# Side-chain changes in a minibinder against a *Purpureocillium* cupin

The starting design is a helical minibinder of 65 residues, modeled against a strand-and-loop surface of a cupin domain-containing protein from *Purpureocillium*. All structures here are computed, and every effect on binding is a prediction drawn from them, not a measurement.

Target sequence (possibly a single domain): MKLGLLVPCVWATATLGSAQHEHLRLNAVVSRADGAAAFECWEMATPFQQYPTTGQAISGLAQVSNVSYVVLPARSNEGIHKPPHPMFFALLSGQAHITLPRGKDELWVTGGVDGLIVANDVTGEGHITEYPMDKPSVALQIPFSDGKPPAHRVLHAGPCSREDMDANTSIDQDASHRKHELRAQG

Starting design: SDNEAFDRSVASMTPGQKRKKRAELRDQIATARRLLREAGGDRKRRRMLQKYLRQFKRRLRKVSQ

Backbone model:
Amino acid sequence: MKLGLLVPCVWATATLGSAQHEHLRLNAVVSRADGAAAFECWEMATPFQQYPTTGQAISGLAQVSNVSYVVLPARSNEGIHKPPHPMFFALLSGQAHITLPRGKDELWVTGGVDGLIVANDVTGEGHITEYPMDKPSVALQIPFSDGKPPAHRVLHAGPCSREDMDANTSIDQDASHRKHELRAQG
Amino acid sequence: SDNEAFDRSVASMTPGQKRKKRAELRDQIATARRLLREAGGDRKRRRMLQKYLRQFKRRLRKVSQ
């Protein structure tokens, strides 16, 4: 068992982790061919790497440049707008409500773990962003250095589900606890 | 309010920031005008677009003072 686990850990565990919990999922705002903005749920192609004592991380998630720290006024409305370039938008605190000029889909972005989205609707109609809280919202704007989002696949049209987003923070707690238990036996 | 928040932000802009904001607002105005031409008889959508167009024009005037 341990010999087989070591071999899969060195070799197969990274590939096995490509199942439902090995990839980051996040919301993206995109332009369709007809110019209308839409939401998609993306799964990033670069997998999480597992670390026995620390959890998981994605190294090289994106190449980025010119990161901006932005403070959005309380109770403000940017109206219909497009990002100037494809970027991560990482809401650190506060809340953004994103709607579309056409269609009924909407996206609520709350600062914290669910605060990371891709803004990729650089052409077409754009989207509408409101910041409805009575306090300022704080975000990072993180442009992709080559003007393209990182490699991904589209899981489905429309926003990510709660289940999609919850998968992002799943880690193998059993492996960590099992290692600790083996030491206690010794 | 949104108008008060925007006006305060303009007071602290550098000339370079104002130039960038004017360019962004001109693009927003052009987009809203195009969407209005394409909206047809959708009265709710037209009303929304007209509201944003007025907001962007107000903001452009403020940044251009």

The binder's helix 3 lays Y52 and F56 against target G79 and I80, while Y52 and R59 hydrogen-bond to target N77. Helix 2 reaches target K82 and E125, and helix 1 rests near target P73 and S76. Mutations always refer to the binder. Each mutant is compared with its parent, the best design so far.

## 1. T31S and Q55R

With T31S and Q55R, predicted affinity is much lower. Serine lacks the methyl group of T31, which rests against target E125, and arginine adds charge where Q55 grazes target N77 and G79. The mutant cannot be placed reliably, so its own contacts are unknown.

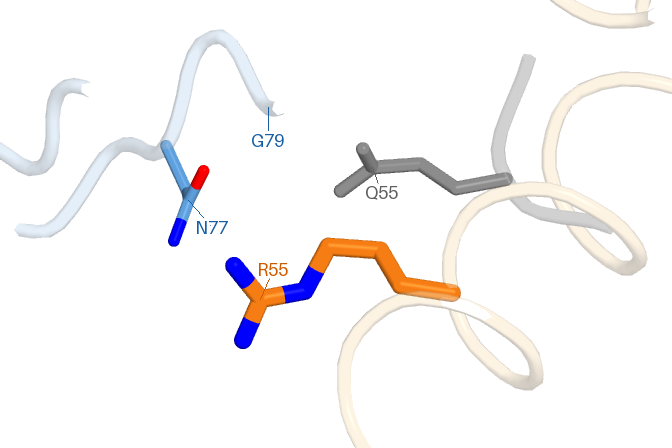
Q55R near target N77 and G79, with the old side chain gray, the new one orange and target residues blue. The close-ups each come from a single predicted structure, whose polar contacts are dashed; a bond that most other predictions lack is treated as absent in the text.

## 2. R34V, L49M, F56M and R59E

Combining R34V, L49M, F56M and R59E is computed to be strongly unfavorable. The arginines that bond to the backbone of target G124 and N77 are gone, as is the ring over G79 and I80. The binding position becomes uncertain, and no single mutation can be blamed.

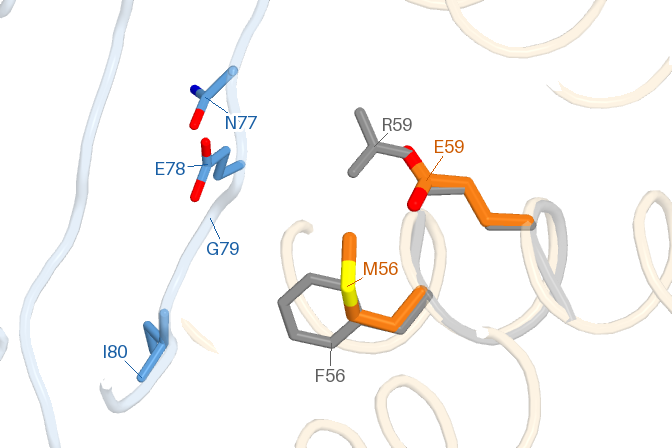
F56M and R59E, overlaid on the parent's pose, with target N77 to I80.

## 3. Y52L and Q55R

The Y52L, Q55R mutant is predicted to bind far more weakly. Leucine cannot reproduce the hydrogen bond from Y52 to target N77 and may cover G79, I80 and I128 less well. No dependable complex emerges, and Q55R could also contribute.

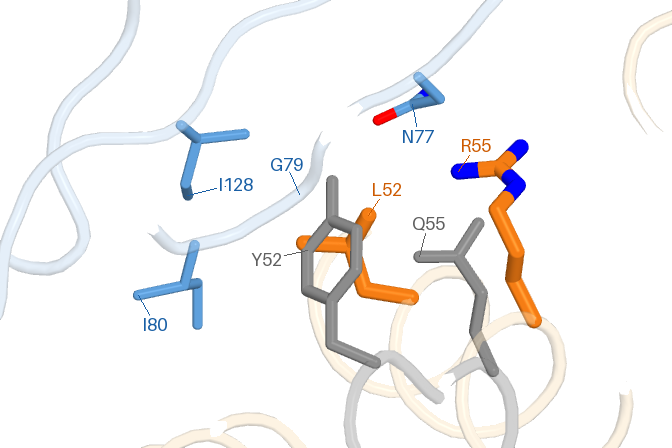
Y52L and Q55R beside target N77, G79, I80 and I128.

## 4. E24F, T31I, Q55R and F56Y

Predicted affinity is far lower with E24F, T31I, Q55R and F56Y, and the pose is unresolved. E24 has no regular target partner, whereas the other mutations enlarge side chains facing target E125 and the N77–I80 strand. Crowding is one possible cause.

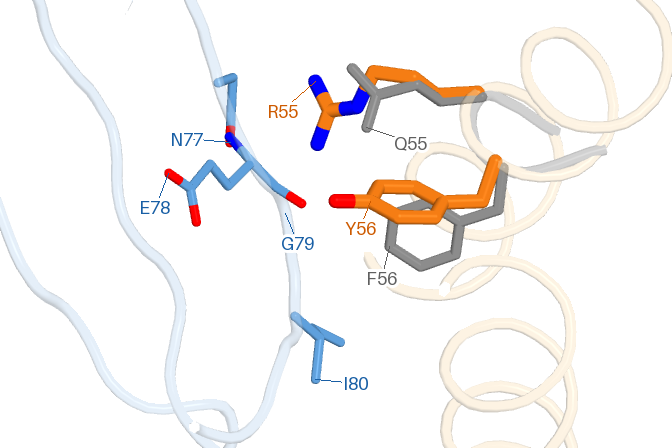
F56Y and Q55R, superimposed on the parent's pose, with target N77 to I80.

## 5. Q28M and A30R

Together, Q28M and A30R are computed to be very unfavorable. Q28 hydrogen-bonds to the backbone of target E78 and I80, a job methionine cannot take over. Since A30 makes no lasting contact, that loss is the likelier cause, though the mutant's placement is uncertain.

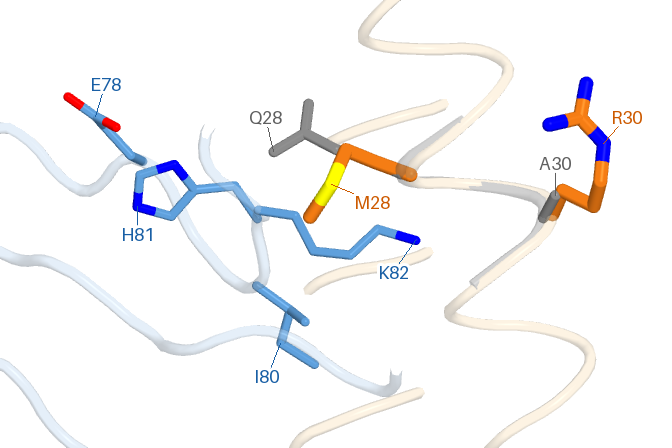
Q28M and A30R, laid onto the parent's pose, with target E78, I80, H81 and K82.

## 6. D2A, Q28E, L35F and F56L

A mutant carrying D2A, Q28E, L35F and F56L is predicted to bind much more weakly. Glutamate, unlike Q28, cannot donate hydrogen bonds to the target's backbone. The side chains meeting target S76, E125 and I80 also change size, and without a settled pose these effects cannot be separated.

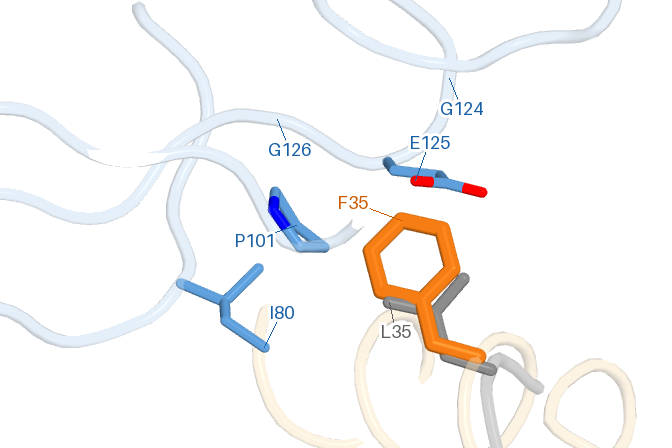
L35F, overlaid on the parent's pose, near target I80, P101 and E125.

## 7. D2F and R59Y

D2F with R59Y gives a lower predicted affinity. Both original residues hydrogen-bond to the backbone of target N77, and rigid rings may suit that polar edge poorly. The model offers no trustworthy arrangement to check this against.

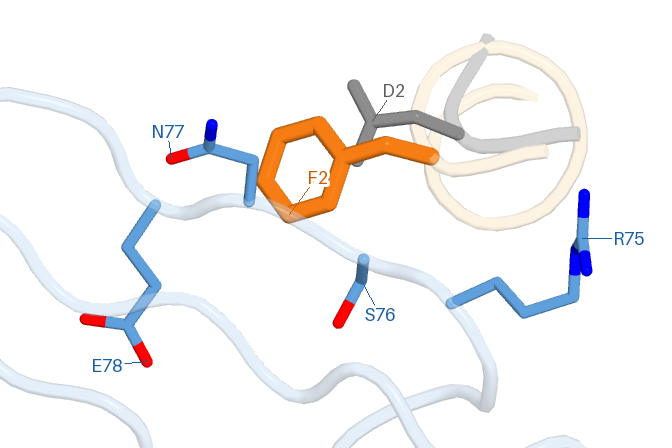
D2F, superimposed on the parent's pose, with target R75 to E78.

## 8. L35V and F56I

The pair L35V and F56I is computed to be unfavorable, and the docking is uncertain. Both replacements remain hydrophobic but are smaller and branch near the backbone, so they may fall short of target E125 and of G79 and I80, respectively.

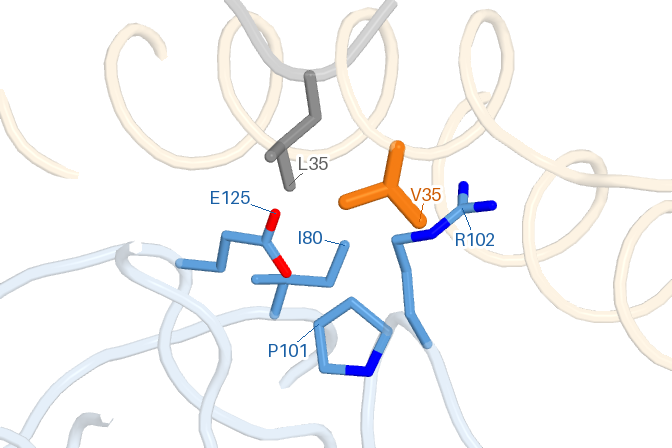
L35V among target I80, P101, R102 and E125.

## 9. R59A

R59A alone is predicted to bind more weakly. Alanine cannot make the arginine's hydrogen bond to the backbone of target N77. The complex is no longer well defined, which suggests that this bond helps anchor helix 3.

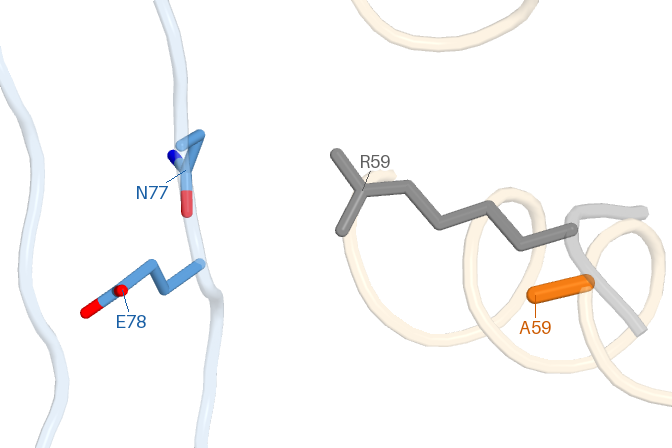
R59A beside target N77 and E78.

## 10. Q55F and F56L

For Q55F with F56L, predicted affinity is much lower. The aromatic ring moves one position along, leaving only leucine to cover target G79 and I80. Lost coverage or excess bulk at 55 could be responsible, but no clear pose distinguishes them.

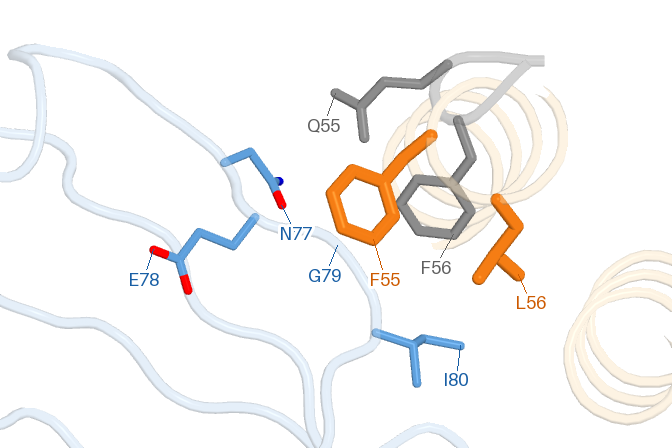
F56L and Q55F with target N77 to I80.

## 11. A5Q and Q55M

With A5Q and Q55M, predicted affinity is higher. Q5 keeps the alanine's contact with target P73, while M55 brushes E78 as well as N77 and G79. Binder Y52 gains a hydrogen bond to target E130, perhaps through a small shift in seating. Neither mutation can be credited alone, and both pass into the new parent.

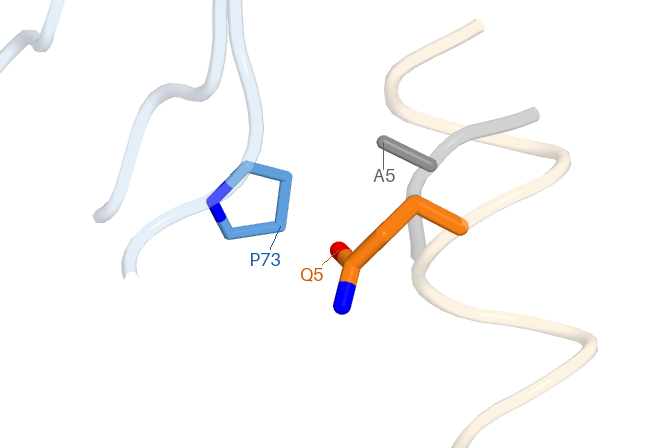
A5Q against target P73.

## 12. M55W

M55W is computed to be strongly unfavorable. Methionine only skims target N77, E78 and G79, and a large, rigid indole may not fit where that flexible chain does. The mutant finds no reliable placement.

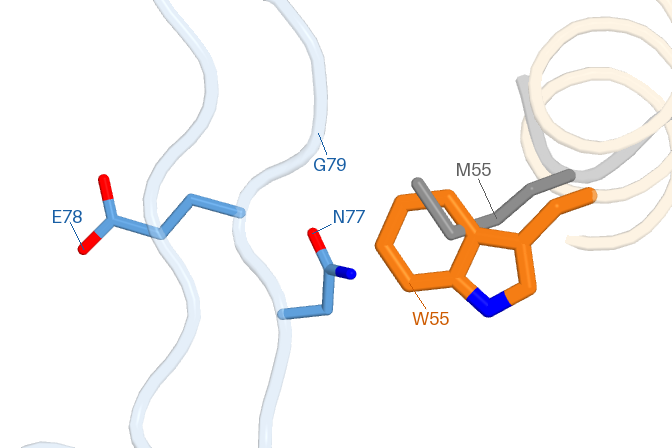
M55W beside target N77, E78 and G79.

## 13. Q5M, D27G, E38K and F56M

The combination Q5M, D27G, E38K and F56M is predicted to bind far more weakly, in no definite orientation. Glycine removes the salt bridge to target K82 and may loosen helix 2, while the F56 ring is lost again. Any relief of the repulsion between binder E38 and target E125 appears insufficient.

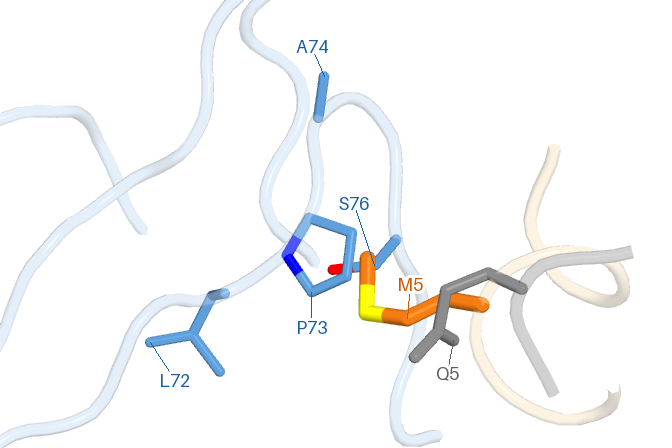
Q5M, laid onto the parent's pose, near target L72, P73, A74 and S76.

## 14. L35I, Y52F, M55L and R59K

Predicted affinity is much lower with L35I, Y52F, M55L and R59K. Each substitution is conservative, but phenylalanine lacks the hydroxyl for bonding to target N77 and E130, and lysine may miss the N77 backbone. With the pose in doubt, these remain inferences.

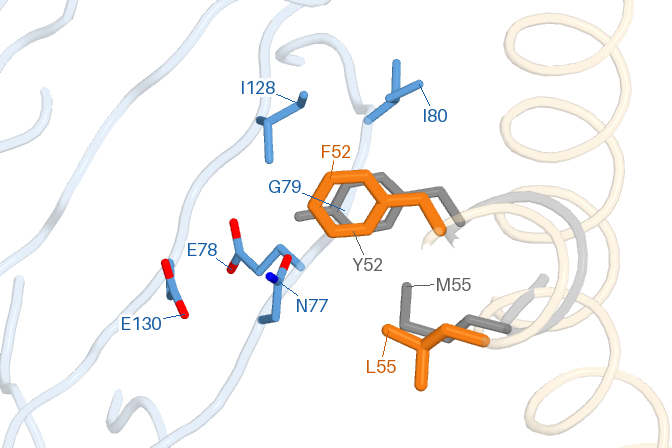
Y52F and M55L with target N77 to I80, I128 and E130.

## 15. D2M, F6Y, R33E and R45M

The D2M, F6Y, R33E and R45M mutant is predicted to bind more tightly. M2 trades a backbone hydrogen bond for packing against target N77. Where R45 lightly touches target P101, M45 lies against R102, plausibly helped by removing a positive charge near that arginine. Binder E38 also ceases to sit close to target E125, while positions 6 and 33 make no consistent contact before or after. All four mutations are carried forward, their individual shares unknown.

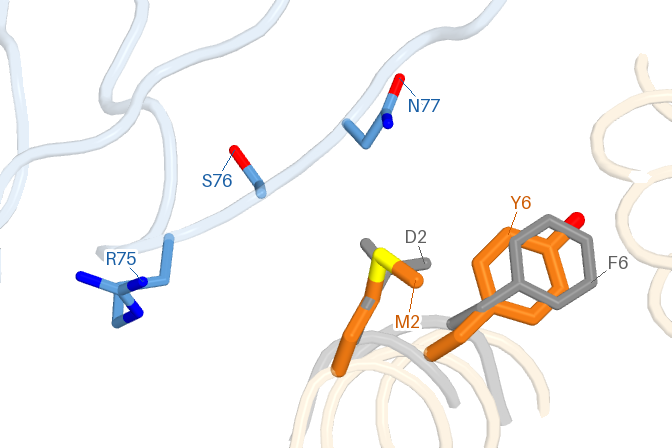
D2M and F6Y, with target R75, S76 and N77.

## 16. L49A

L49A is computed to be favorable and joins the parent. Alanine gives up a marginal contact with target I80, while binder E38 gains a salt bridge to target R102 and again approaches the like-charged E125. The smaller side chain may let the helices settle differently, an indirect effect.

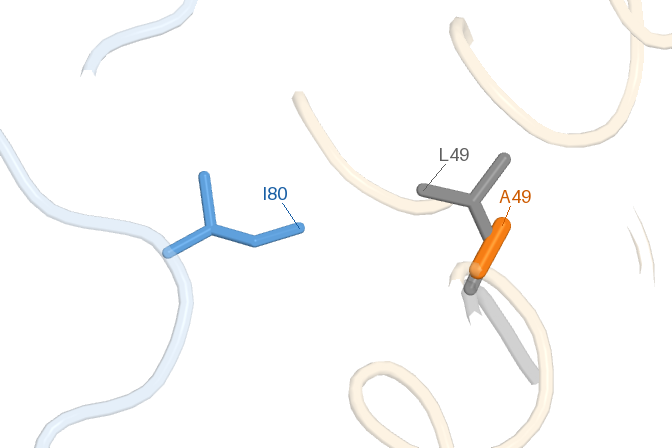
L49A near target I80.

## 17. M55H and R59H

M55H with R59H is predicted to bind much more weakly. In the parent, M55 rests on target N77 and R59 bonds to its backbone. Neither histidine keeps a steady contact, perhaps for lack of reach. Binder Q5 also loses its hydrogen bond to the backbone of target A74.

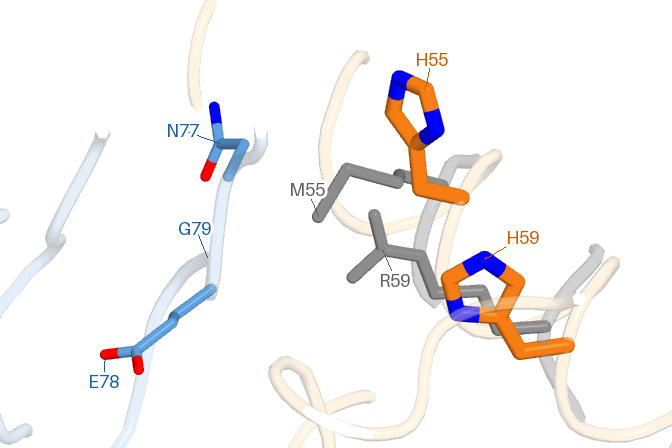
M55H and R59H beside target N77, E78 and G79.

## 18. M2A, Q5R, M45K and M55R

Introducing M2A, Q5R, M45K and M55R makes predicted affinity far lower and leaves the pose undetermined. The methionines against target N77 and R102 are replaced, as is the glutamine bonded to A74. Lysine beside R102 may add repulsion, although none of these effects is isolated.

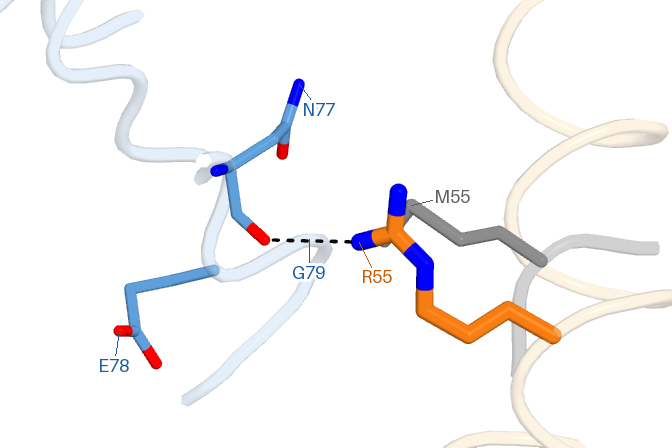
M55R near target N77, E78 and G79.

## The final design and what the target favors

The best design is mutant 16, which carries D2M, A5Q, F6Y, R33E, R45M, L49A and Q55M. Its interface is modeled with confidence, and its predicted affinity is much higher than that of the starting design.

Final design: SMNEQYDRSVASMTPGQKRKKRAELRDQIATAERLLREAGGDRKMRRMAQKYLRMFKRRLRKVSQ

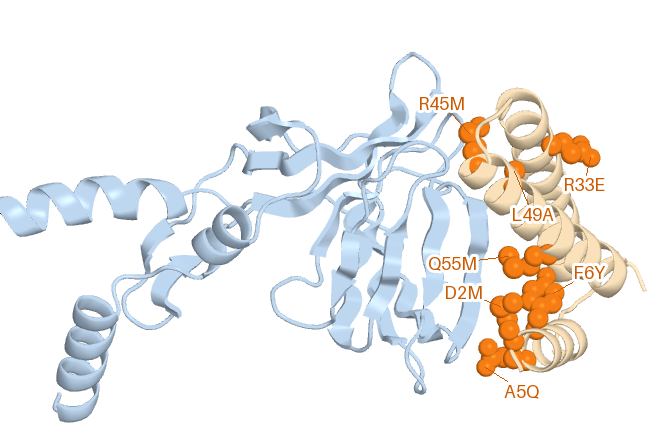
The whole final complex, with the target pale blue, the binder pale orange and side chains that differ from the start as orange spheres.

The predictions favor a binder that covers the target's N77–I80 strand with aromatic rings and satisfies its polar groups. Tyrosine at binder position 52 does both, bonding to target N77 and E130, with F56 alongside on G79 and I80. Hydrogen-bond donors at Q28, R59 and Q5 meet the target backbone at I80, N77 and A74. Of these residues, only R59 is mutated on its own.

Around this center, the models favor flexible, uncharged side chains: methionines at 2 and 55 against target N77, and at 45 against R102. Binder T31, L35 and M48 add packing across target E125, P101 and I128. Acidic residues at 27 and 38 pair with target K82 and R102, and alanine is preferred to leucine at 49.

The clearest things to avoid are tryptophan at 55 and truncation of R59 to alanine. Every mutant that puts arginine at 55 or replaces Q28, Y52 or F56 is also predicted to bind more weakly, although each carries other mutations too.